Designing a minibinder against a bacterial MmeI-like N-terminal domain-containing protein

Target sequence: MAVLSPAEFAQKWMGSSRTERAASQEHFIDLCRMLGVPTPNEADPIGDTYAFEKGAGKTEGGEGFADVWKRGHFAWEYKGKRKNLDTAYSQLLQYREALENPPLLVVCDLDRFRVHTNFTNTPTVVYEFALADLLGDPP

Starting binder sequence: MRRREEEEEEERRFIEEVGEAAEELSSPKRRAVVPALHLLAFYLGGLETARERIEELREELERQ

Modelled complex:
């Protein structure tokens, strides 16, 4: 399993101009390498509990419920750089029950990450950061 | 259902650990980034992975 430093991950993706769909899966796989965790295919080769494109073809327009999904853990939606992340979040909320009410709902535009908690009977807490934040602080 | 309750308790303990660790950070930027990365490591990988990565990511982000 390759390890990718936060700086390497940030430098790669800050320089990328690739499209949302093609880039999102590679972006997520690189994130897994940075965090030192298995990718969806490594953790669940069958794709029943941890998969890209959850619900593909099951919504109007042929898209799905979420770009990445892990049963009981999270749902994750990507948008292109500088797009409105609130729209991605609304999509996850719209399909929250179909996604089995995961405890985290994450939206990302390949640069910004916004992590929303969805724990039972608690208010949502939001954590947000961007790729530049992974490069360390200047003095 | 019992499995769900155990998972929720484990999540609460982890969230508390993340909050305590974040309070020790001097930089407002790191207070936002480090908890988010720990939550991501926990939910993408698991408790053991998240604990192993806490110190490594902290050091990498604070390196001069």
């Amino acid at each position: 399993m390759a390890v990718l430093s936060p700086a390497e991950f940030a430098q790669k993706w800050m320089g990328s101009s690739r499209t949302e769909r093609a880039a999102s899966q590679e972006h997520f796989i690189d994130l897994c390498r940075m965090l030192g965790v298995p990718t969806p295919n490594e953790a669940d080769p069958i794709g029943d509990t941890y998969a890209f494109e959850k619900g593909a073809g099951k919504t109007e327009g042929g898209e799905g419920f979420a770009d990445v999904w892990k049963r009981g853990h999270f749902a994750w939606e990507y948008k292109g750089k500088r797009k409105n992340l609130d729209t991605a979040y609304s999509q996850l909320l719209q399909y929250r029950e179909a996604l089995e009410n995961p405890p985290l709902l994450v939206v990302c535009d390949l640069d910004r990450f916004r992590v929303h908690t969805n724990f039972t009977n608690t208010p949502t807490v939001v954590y947000e950061f961007a790729l530049a934040d992974l490069l360390g602080d200047p003095p | 259902m019992r499995r769900r309750e155990e998972e929720e308790e484990e999540e609460r303990r982890f969230i508390e650990e993340v909050g305590e660790a974040a309070e020790e950070l001097s930089s407002p930027k790191r207070r936002a980034v480090v908890p988010a990365l720990h939550l991501l490591a926990f939910y993408l990988g698991g408790l053991e992975t998240a604990r192993e990565r806490i110190e490594e990511l902290r050091e990498e982000l604070e390196r001069q």

All structures here are predictions, and whether a substitution strengthens, weakens or preserves binding is computed rather than measured.

What happens when the starting binder takes E11D and L40Q? Its Glu11, in helix 1, grazes target Pro103 and Phe119, while its Leu40, in helix 2, rests against target Trp76, Val115 and Phe129. The variant ranks far worse and cannot be placed reliably on the target. A polar amide probably suits that hydrophobic patch poorly, though the two substitutions are not separated.

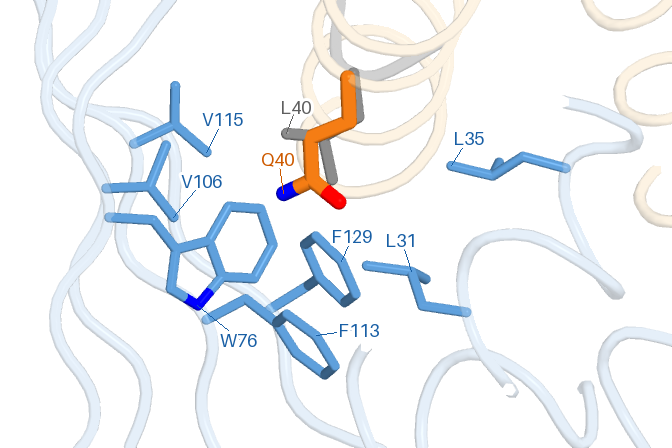
L40Q, with the old side chain gray, the new one orange, and target residues including Trp76, Val115 and Phe129 blue. Each close-up shows one of several predicted models, with close polar atoms joined by dashes; a bond that most other predictions lack is treated as absent in the text.

How does the starting binder respond to L44M and R53M? Its Leu44, in helix 2, touches target Phe28, Val37 and Phe74, and its Arg53, in helix 3, meets target Leu35 and hydrogen-bonds to the Met34 backbone. This design ranks better and becomes the parent sequence for the next step. Met44 keeps leucine's partners and adds target Leu31, Cys32 and Leu35, while Met53 has no lasting contact. The longer, flexible Met44 may fill the pocket more fully, but either substitution could be responsible.

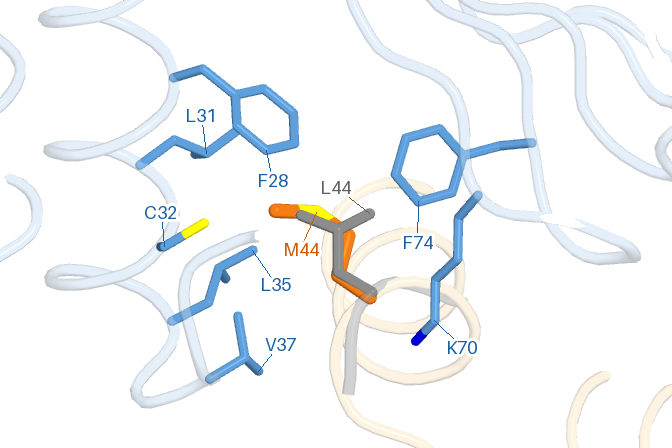
L44M among target Phe28, Leu31, Cys32, Leu35, Val37 and Phe74.

What do E7M and A36Q do? Binder Glu7, in helix 1, has no stable partner, and Ala36, in helix 2, lies against target Phe129. The ranking is about the same, so the parent sequence stays. Met7 brushes target Gly72 and His73, and Gln36 adds target Tyr127 and a hydrogen bond to the Glu128 backbone. Packing lost by binder Pro35 and Leu40 may offset these gains.

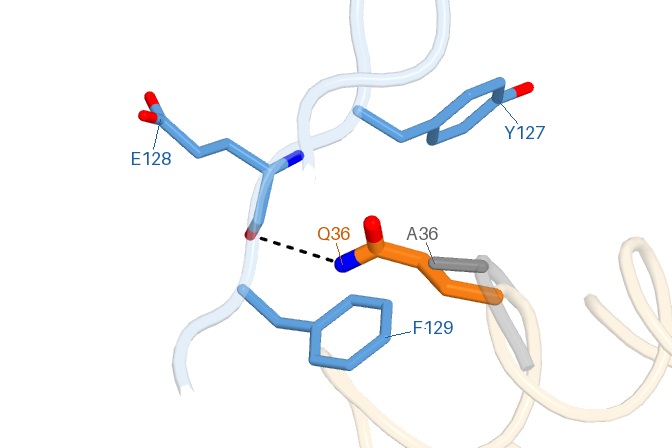
A36Q beside target Tyr127, Glu128 and Phe129.

What follows from L37V and Y43Q, both in helix 2? Binder Leu37 contacts target Phe129, and Tyr43 spans target His73, Pro103, Leu104 and Phe119. The pair ranks worse. The new valine still reaches Phe129, while Gln43 hydrogen-bonds to His73 but gives up Pro103 and Phe119. The new polar bonds may not make up for a ring's broad surface.

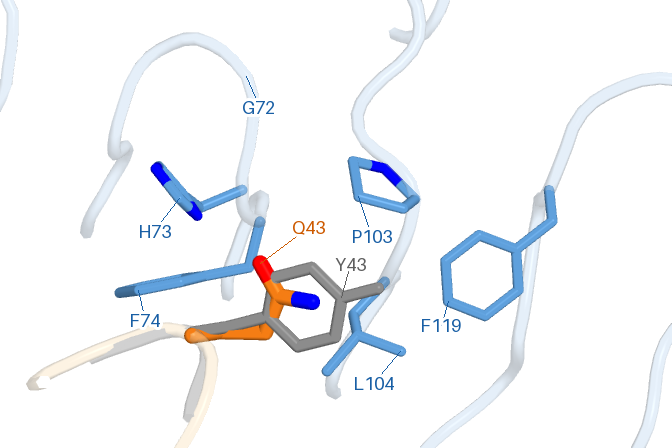
Y43Q near target His73, Pro103, Leu104 and Phe119.

How do K29R and A41V fare in the same helix? Binder Lys29 touches target Asp133 and hydrogen-bonds to the Leu135 backbone, while Ala41 only skims target Leu35 and Val37. The result ranks better, and both substitutions are carried forward. Arg29 bonds to the backbones of target Asp133 and Pro138, Val41 settles against target Leu35, and binder Arg30 picks up target Pro138 and Pro139. Arginine's multiple hydrogen-bond donors and valine's added bulk could both contribute.

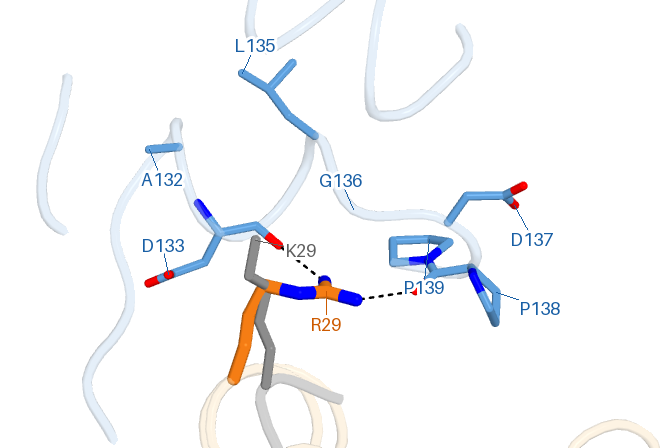
K29R alongside target Asp133, Leu135, Gly136 and Pro138.

What about R30K with M53R? Binder Arg30, in helix 2, lies on target Pro138 and bonds to the Pro139 backbone, whereas Met53 has no regular partner. This step ranks worse. Lys30 loses hold of the target's tail, perhaps because it lacks arginine's reach. Arg53 bonds to the backbones of target Met34 and Leu35 without rescuing the design.

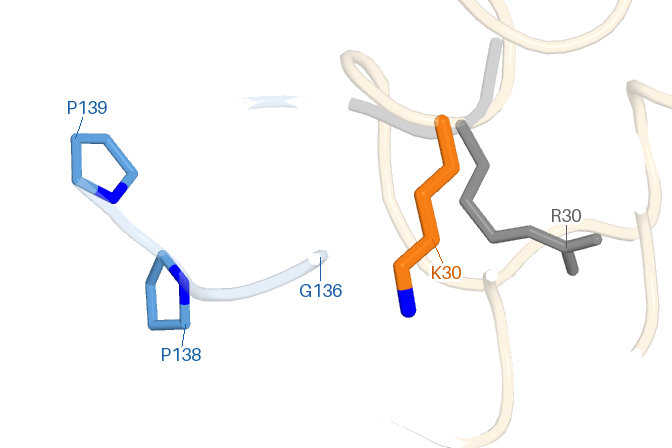
R30K near target Gly136, Pro138 and Pro139.

Where do Y43F and E52R leave the design? Binder Tyr43 sits against target His73, Pro103 and Leu104, and Glu52, in helix 3, makes no sustained contact. The variant ranks better and is the new parent sequence. Phe43 keeps the same partners and Arg52 stays unengaged, while binder Ile15 gains target Thr117 and binder Leu39 gains target Leu104. Dropping the hydroxyl may make the ring easier to bury, although the charge reversal could also matter.

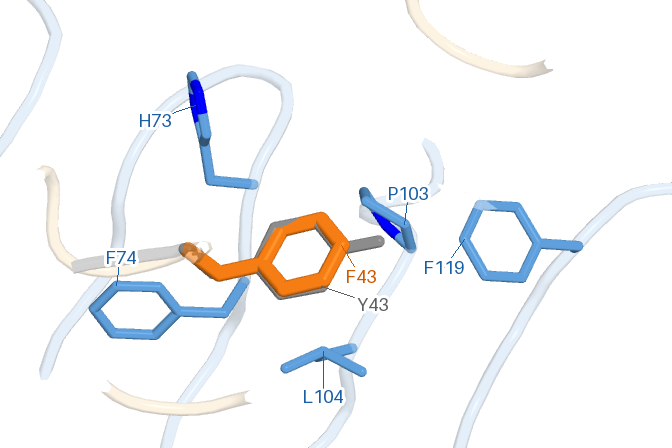
Y43F against target His73, Pro103 and Leu104.

What is the effect of R31Q and V33A in helix 2? Binder Arg31 grazes target Tyr127, and Val33 contacts target Phe129 and Asp133. Together they rank far worse. Gln31 has no stable partner, Ala33 retains only Phe129, and binder Arg29 loses its bond to the Asp133 backbone. Valine's branches plausibly help seat this end of the helix.

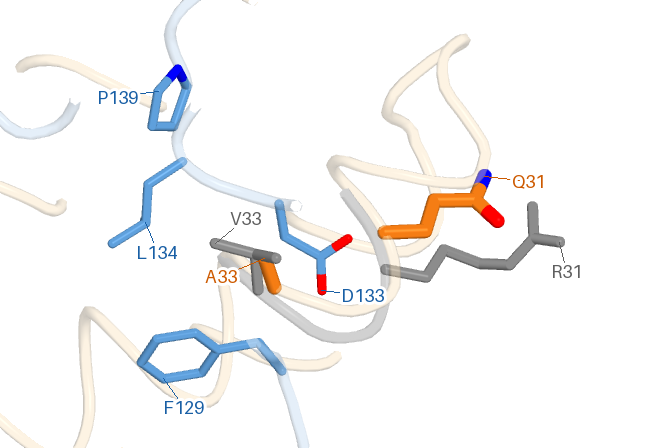
V33A and R31Q with target Phe129, Asp133, Leu134 and Pro139.

How do I15M and E24K, both in helix 1, compare with the parent sequence? Binder Ile15 touches target Thr117 and Phe119, while Glu24 has no lasting contact. They rank about level with it and are not kept. Met15 holds both partners and Lys24 remains free, suggesting that another hydrophobic side chain can serve at position 15.

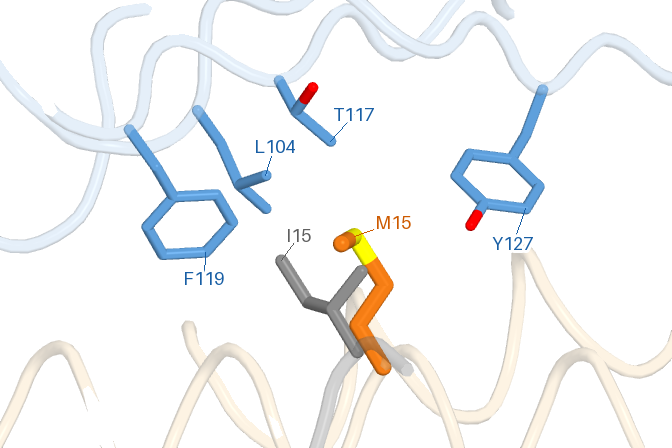
I15M among target Leu104, Thr117, Phe119 and Tyr127.

What if I15M comes with M53R instead? Binder Ile15 again starts on target Thr117 and Phe119, with Met53 unengaged. This combination ranks far worse. The binder shifts, leaving Met15 just brushing target Tyr127, while Arg53 bonds to the backbones of target Met34 and Leu35. Restoring Arg53 again accompanies a decline, so its bonds may favor a poorer placement.

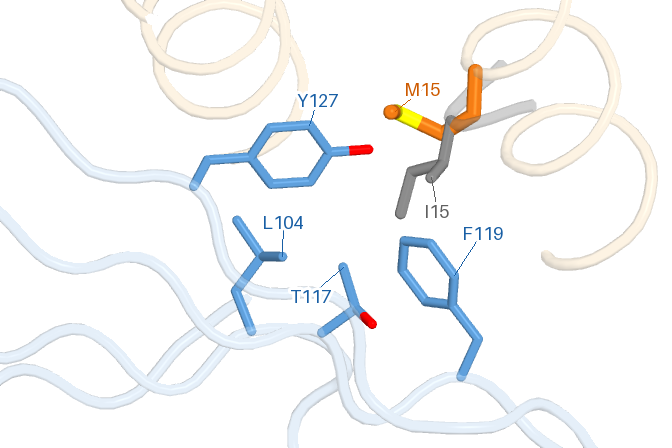
I15M with target Thr117, Phe119 and Tyr127.

And I15M with V33A? Binder Ile15 meets target Thr117 and Phe119, and Val33 meets target Phe129 and Asp133. The design ranks far worse. Met15 moves to target Tyr127, Ala33 loses Asp133, and binder Arg29 again loses its bond there. The repeated pattern casts suspicion on alanine's small size, though Met15 may share the blame.

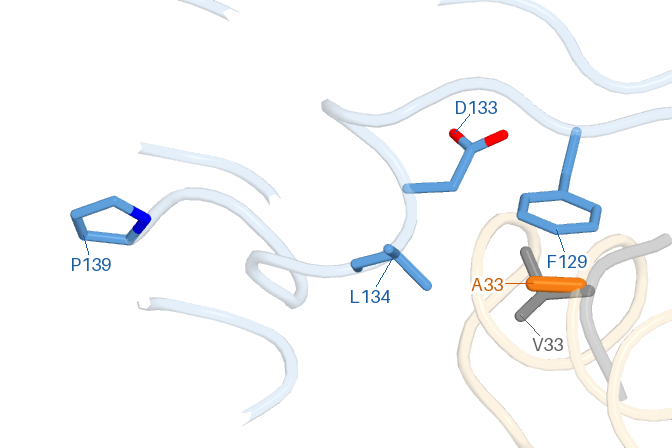
V33A beside target Phe129, Asp133 and Leu134.

What comes of E7L and R30K? Binder Glu7 has no stable contact, and in this parent sequence Arg30 only skims target Pro139. The variant ranks far worse. Neither new side chain engages the target, and binder Ile15 and Leu39 lose target Thr117 and Leu104, respectively. Contacts at the substituted positions do not explain so large a drop.

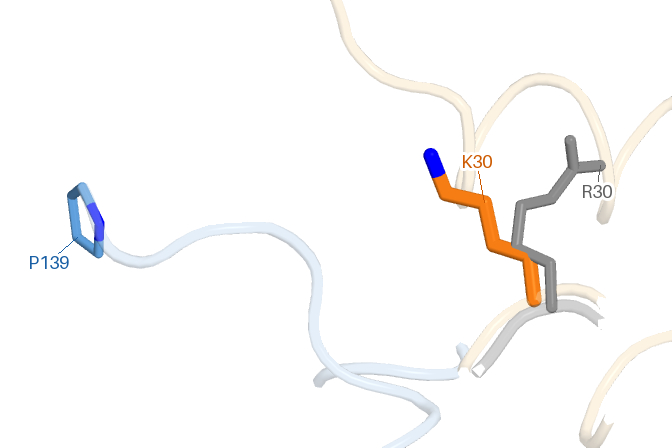
R30K near target Pro139.

How does the binder take E11W and L39F? Its Glu11 now rests on target Phe119, and its Leu39, in helix 2, bridges target Leu104 and Tyr127. It ranks far worse. Trp11 adds target Gly72 and Pro103, but Phe39 loses Leu104, and binder Ile15 and Leu40 lose target Thr117 and Val115. The larger rings may disturb their neighbors' fit.

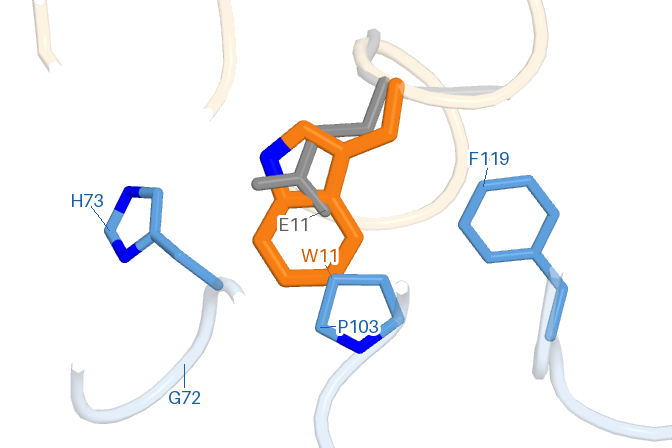
E11W next to target Gly72, Pro103 and Phe119.

What results from R30L and F43L? Binder Arg30 grazes target Pro139, while Phe43 covers target His73, Pro103 and Leu104 and bonds through its backbone to Lys70. This pair ranks far worse. Leu30 scarcely reaches target Asp137, and Leu43 trades Pro103 for target Phe74, its backbone bond moving to His73. As with glutamine, removing the ring costs the Pro103 contact, which may matter alongside the loss of Arg30.

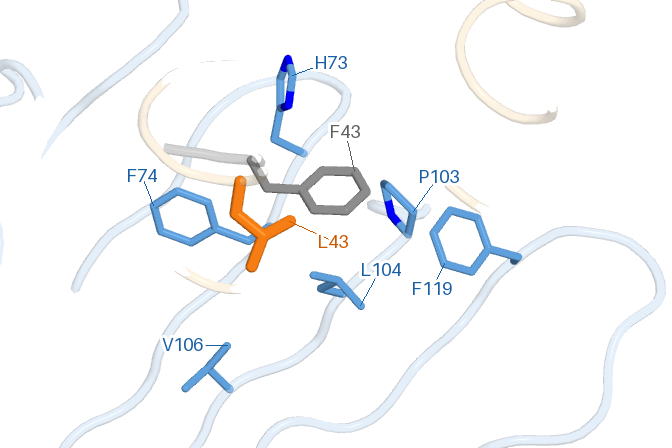
F43L among target His73, Phe74, Pro103 and Leu104.

How does I15M combine with R30K? Binder Ile15 lies on target Thr117 and Phe119, and Arg30 lightly touches target Pro139. The result ranks far worse. Met15 only brushes target Tyr127, and Lys30 finds no lasting partner. Every replacement of Arg30 so far accompanies a decline, hinting at a role its sparse contacts do not reveal.

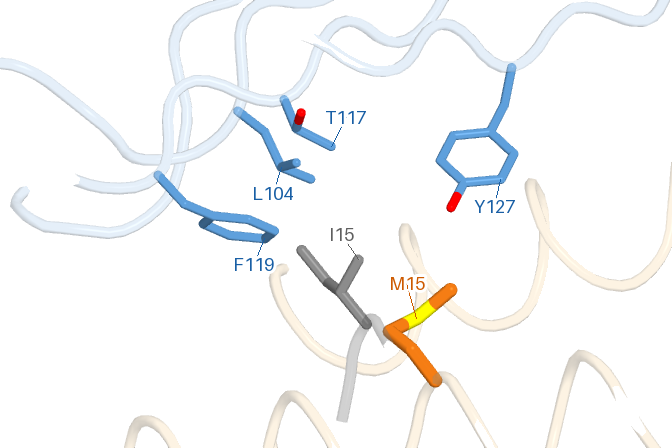
I15M near target Leu104, Thr117, Phe119 and Tyr127.

What do R29K and M44I bring? Binder Arg29 bonds to the backbones of target Asp133 and Asp137, and Met44 contacts target Phe28, Leu35, Val37 and Phe74. The step ranks far worse. Lys29 forfeits both bonds, and Ile44 no longer reaches Leu35. Shorter reach at either position could explain this, consistent with the earlier gains.

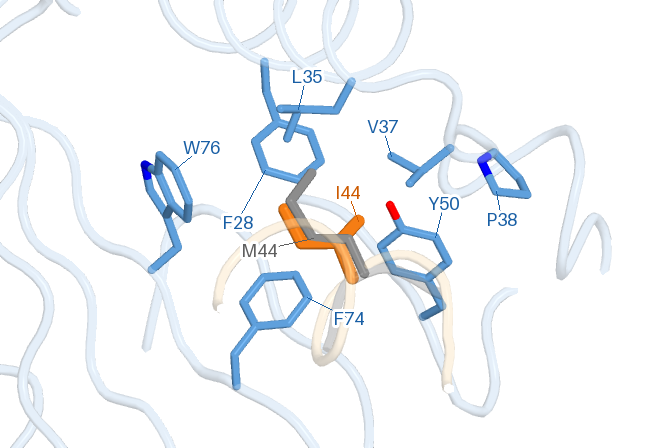
M44I among target Phe28, Leu35, Val37 and Phe74.

How do R12K and L40H turn out? Binder Arg12, in helix 1, skims target Phe119 and Thr122, while Leu40 nestles against target Trp76 and Val115. The design ranks far worse, with no dependable bound arrangement. Histidine, like glutamine, puts polar atoms into a hydrophobic patch, making it the likelier cause.

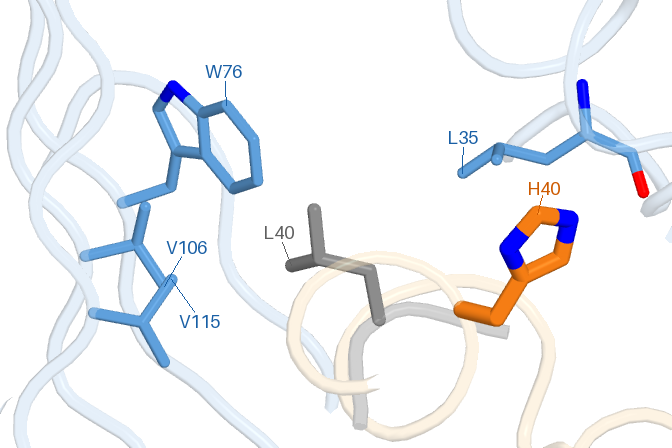
L40H laid onto the earlier design's pose, with target Leu35, Trp76, Val106 and Val115.

What happens with G19V and M44Y? Binder Gly19, in helix 1, just reaches target Tyr127, and Met44 sits among target Phe28, Leu35, Val37 and Phe74. This variant ranks far worse, and its position on the target is uncertain. A rigid tyrosine may overfill the pocket, or valine may crowd the space around position 19.

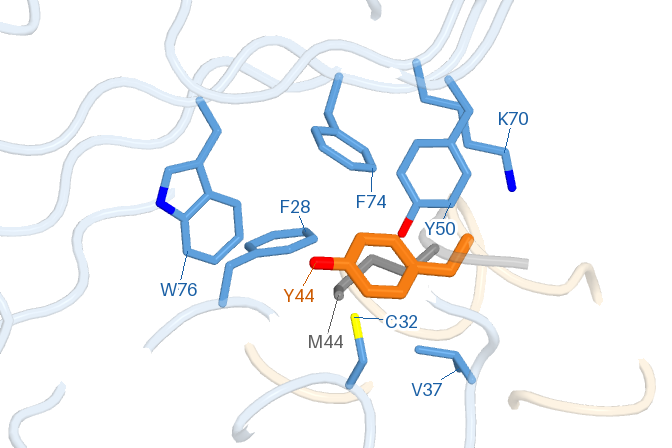
M44Y with target Phe28, Val37, Tyr50 and Phe74.

How does the parent sequence respond to E11I and A36F? Binder Glu11 rests on target Phe119, and binder Ala36 lies against target Phe129. The pair ranks far worse. Ile11 keeps Phe119 and Phe36 adds target Phe113 and Val115, but binder Ile15 and Pro35 lose target Thr117 and Tyr127, respectively, and binder Arg29 loses its bond to the backbone of target Asp133. A rigid ring at position 36 may unsettle the surrounding contacts more than flexible glutamine does, though Ile11 could also contribute.

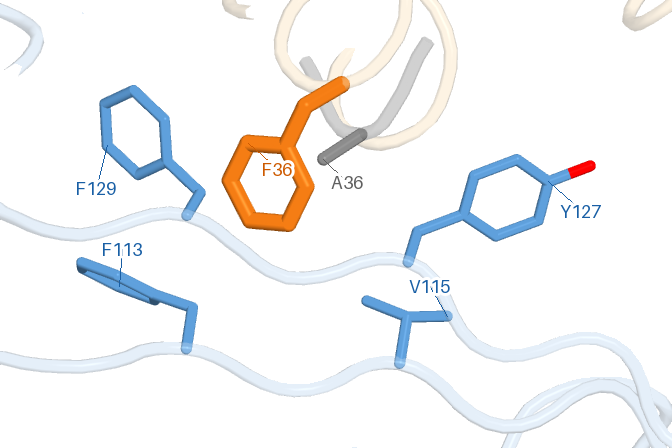
A36F among target Phe113, Val115, Tyr127 and Phe129.

The best design overall carries K29R, A41V, Y43F, L44M, E52R and R53M. It ranks far better than the start, and its interface is predicted with confidence.

Final binder sequence: MRRREEEEEEERRFIEEVGEAAEELSSPRRRAVVPALHLLVFFMGGLETARRMIEELREELERQ

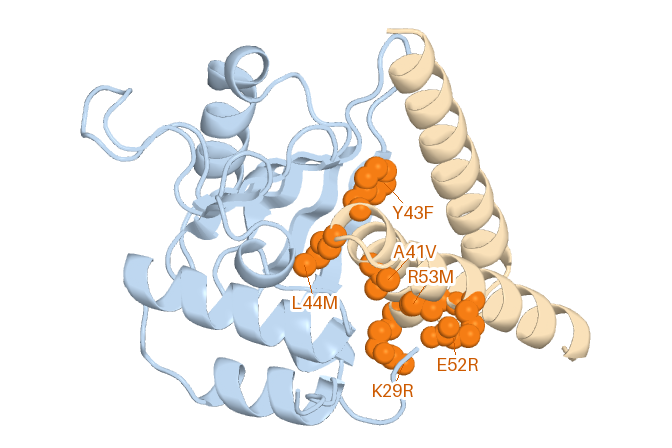
The final complex, with the target pale blue, the binder pale orange and side chains that differ from the start as orange spheres.

The predictions favor a binder whose helix 2 presents a closely fitted hydrophobic face. That means leucine at 40 against target Trp76 and Val115, phenylalanine at 43 over target His73, Pro103 and Leu104, and flexible methionine at 44 among target Phe28, Leu35, Val37 and Phe74. Binder Val33, Ala36 and Leu37 cover target Phe129, while Ile15, Leu39 and Val41 extend the aliphatic surface. Near the target's tail, arginine is favored at binder positions 29 and 30, the first probably for its hydrogen bonds to the target's backbone.

The predictions disfavor polar residues at binder position 40, alanine at 33, loss of the ring at 43, arginine at 53, and new aromatic bulk at 11, 36, 39 or 44. Because the substitutions come in pairs, each preference is an inference, firmest where it recurs with different partners.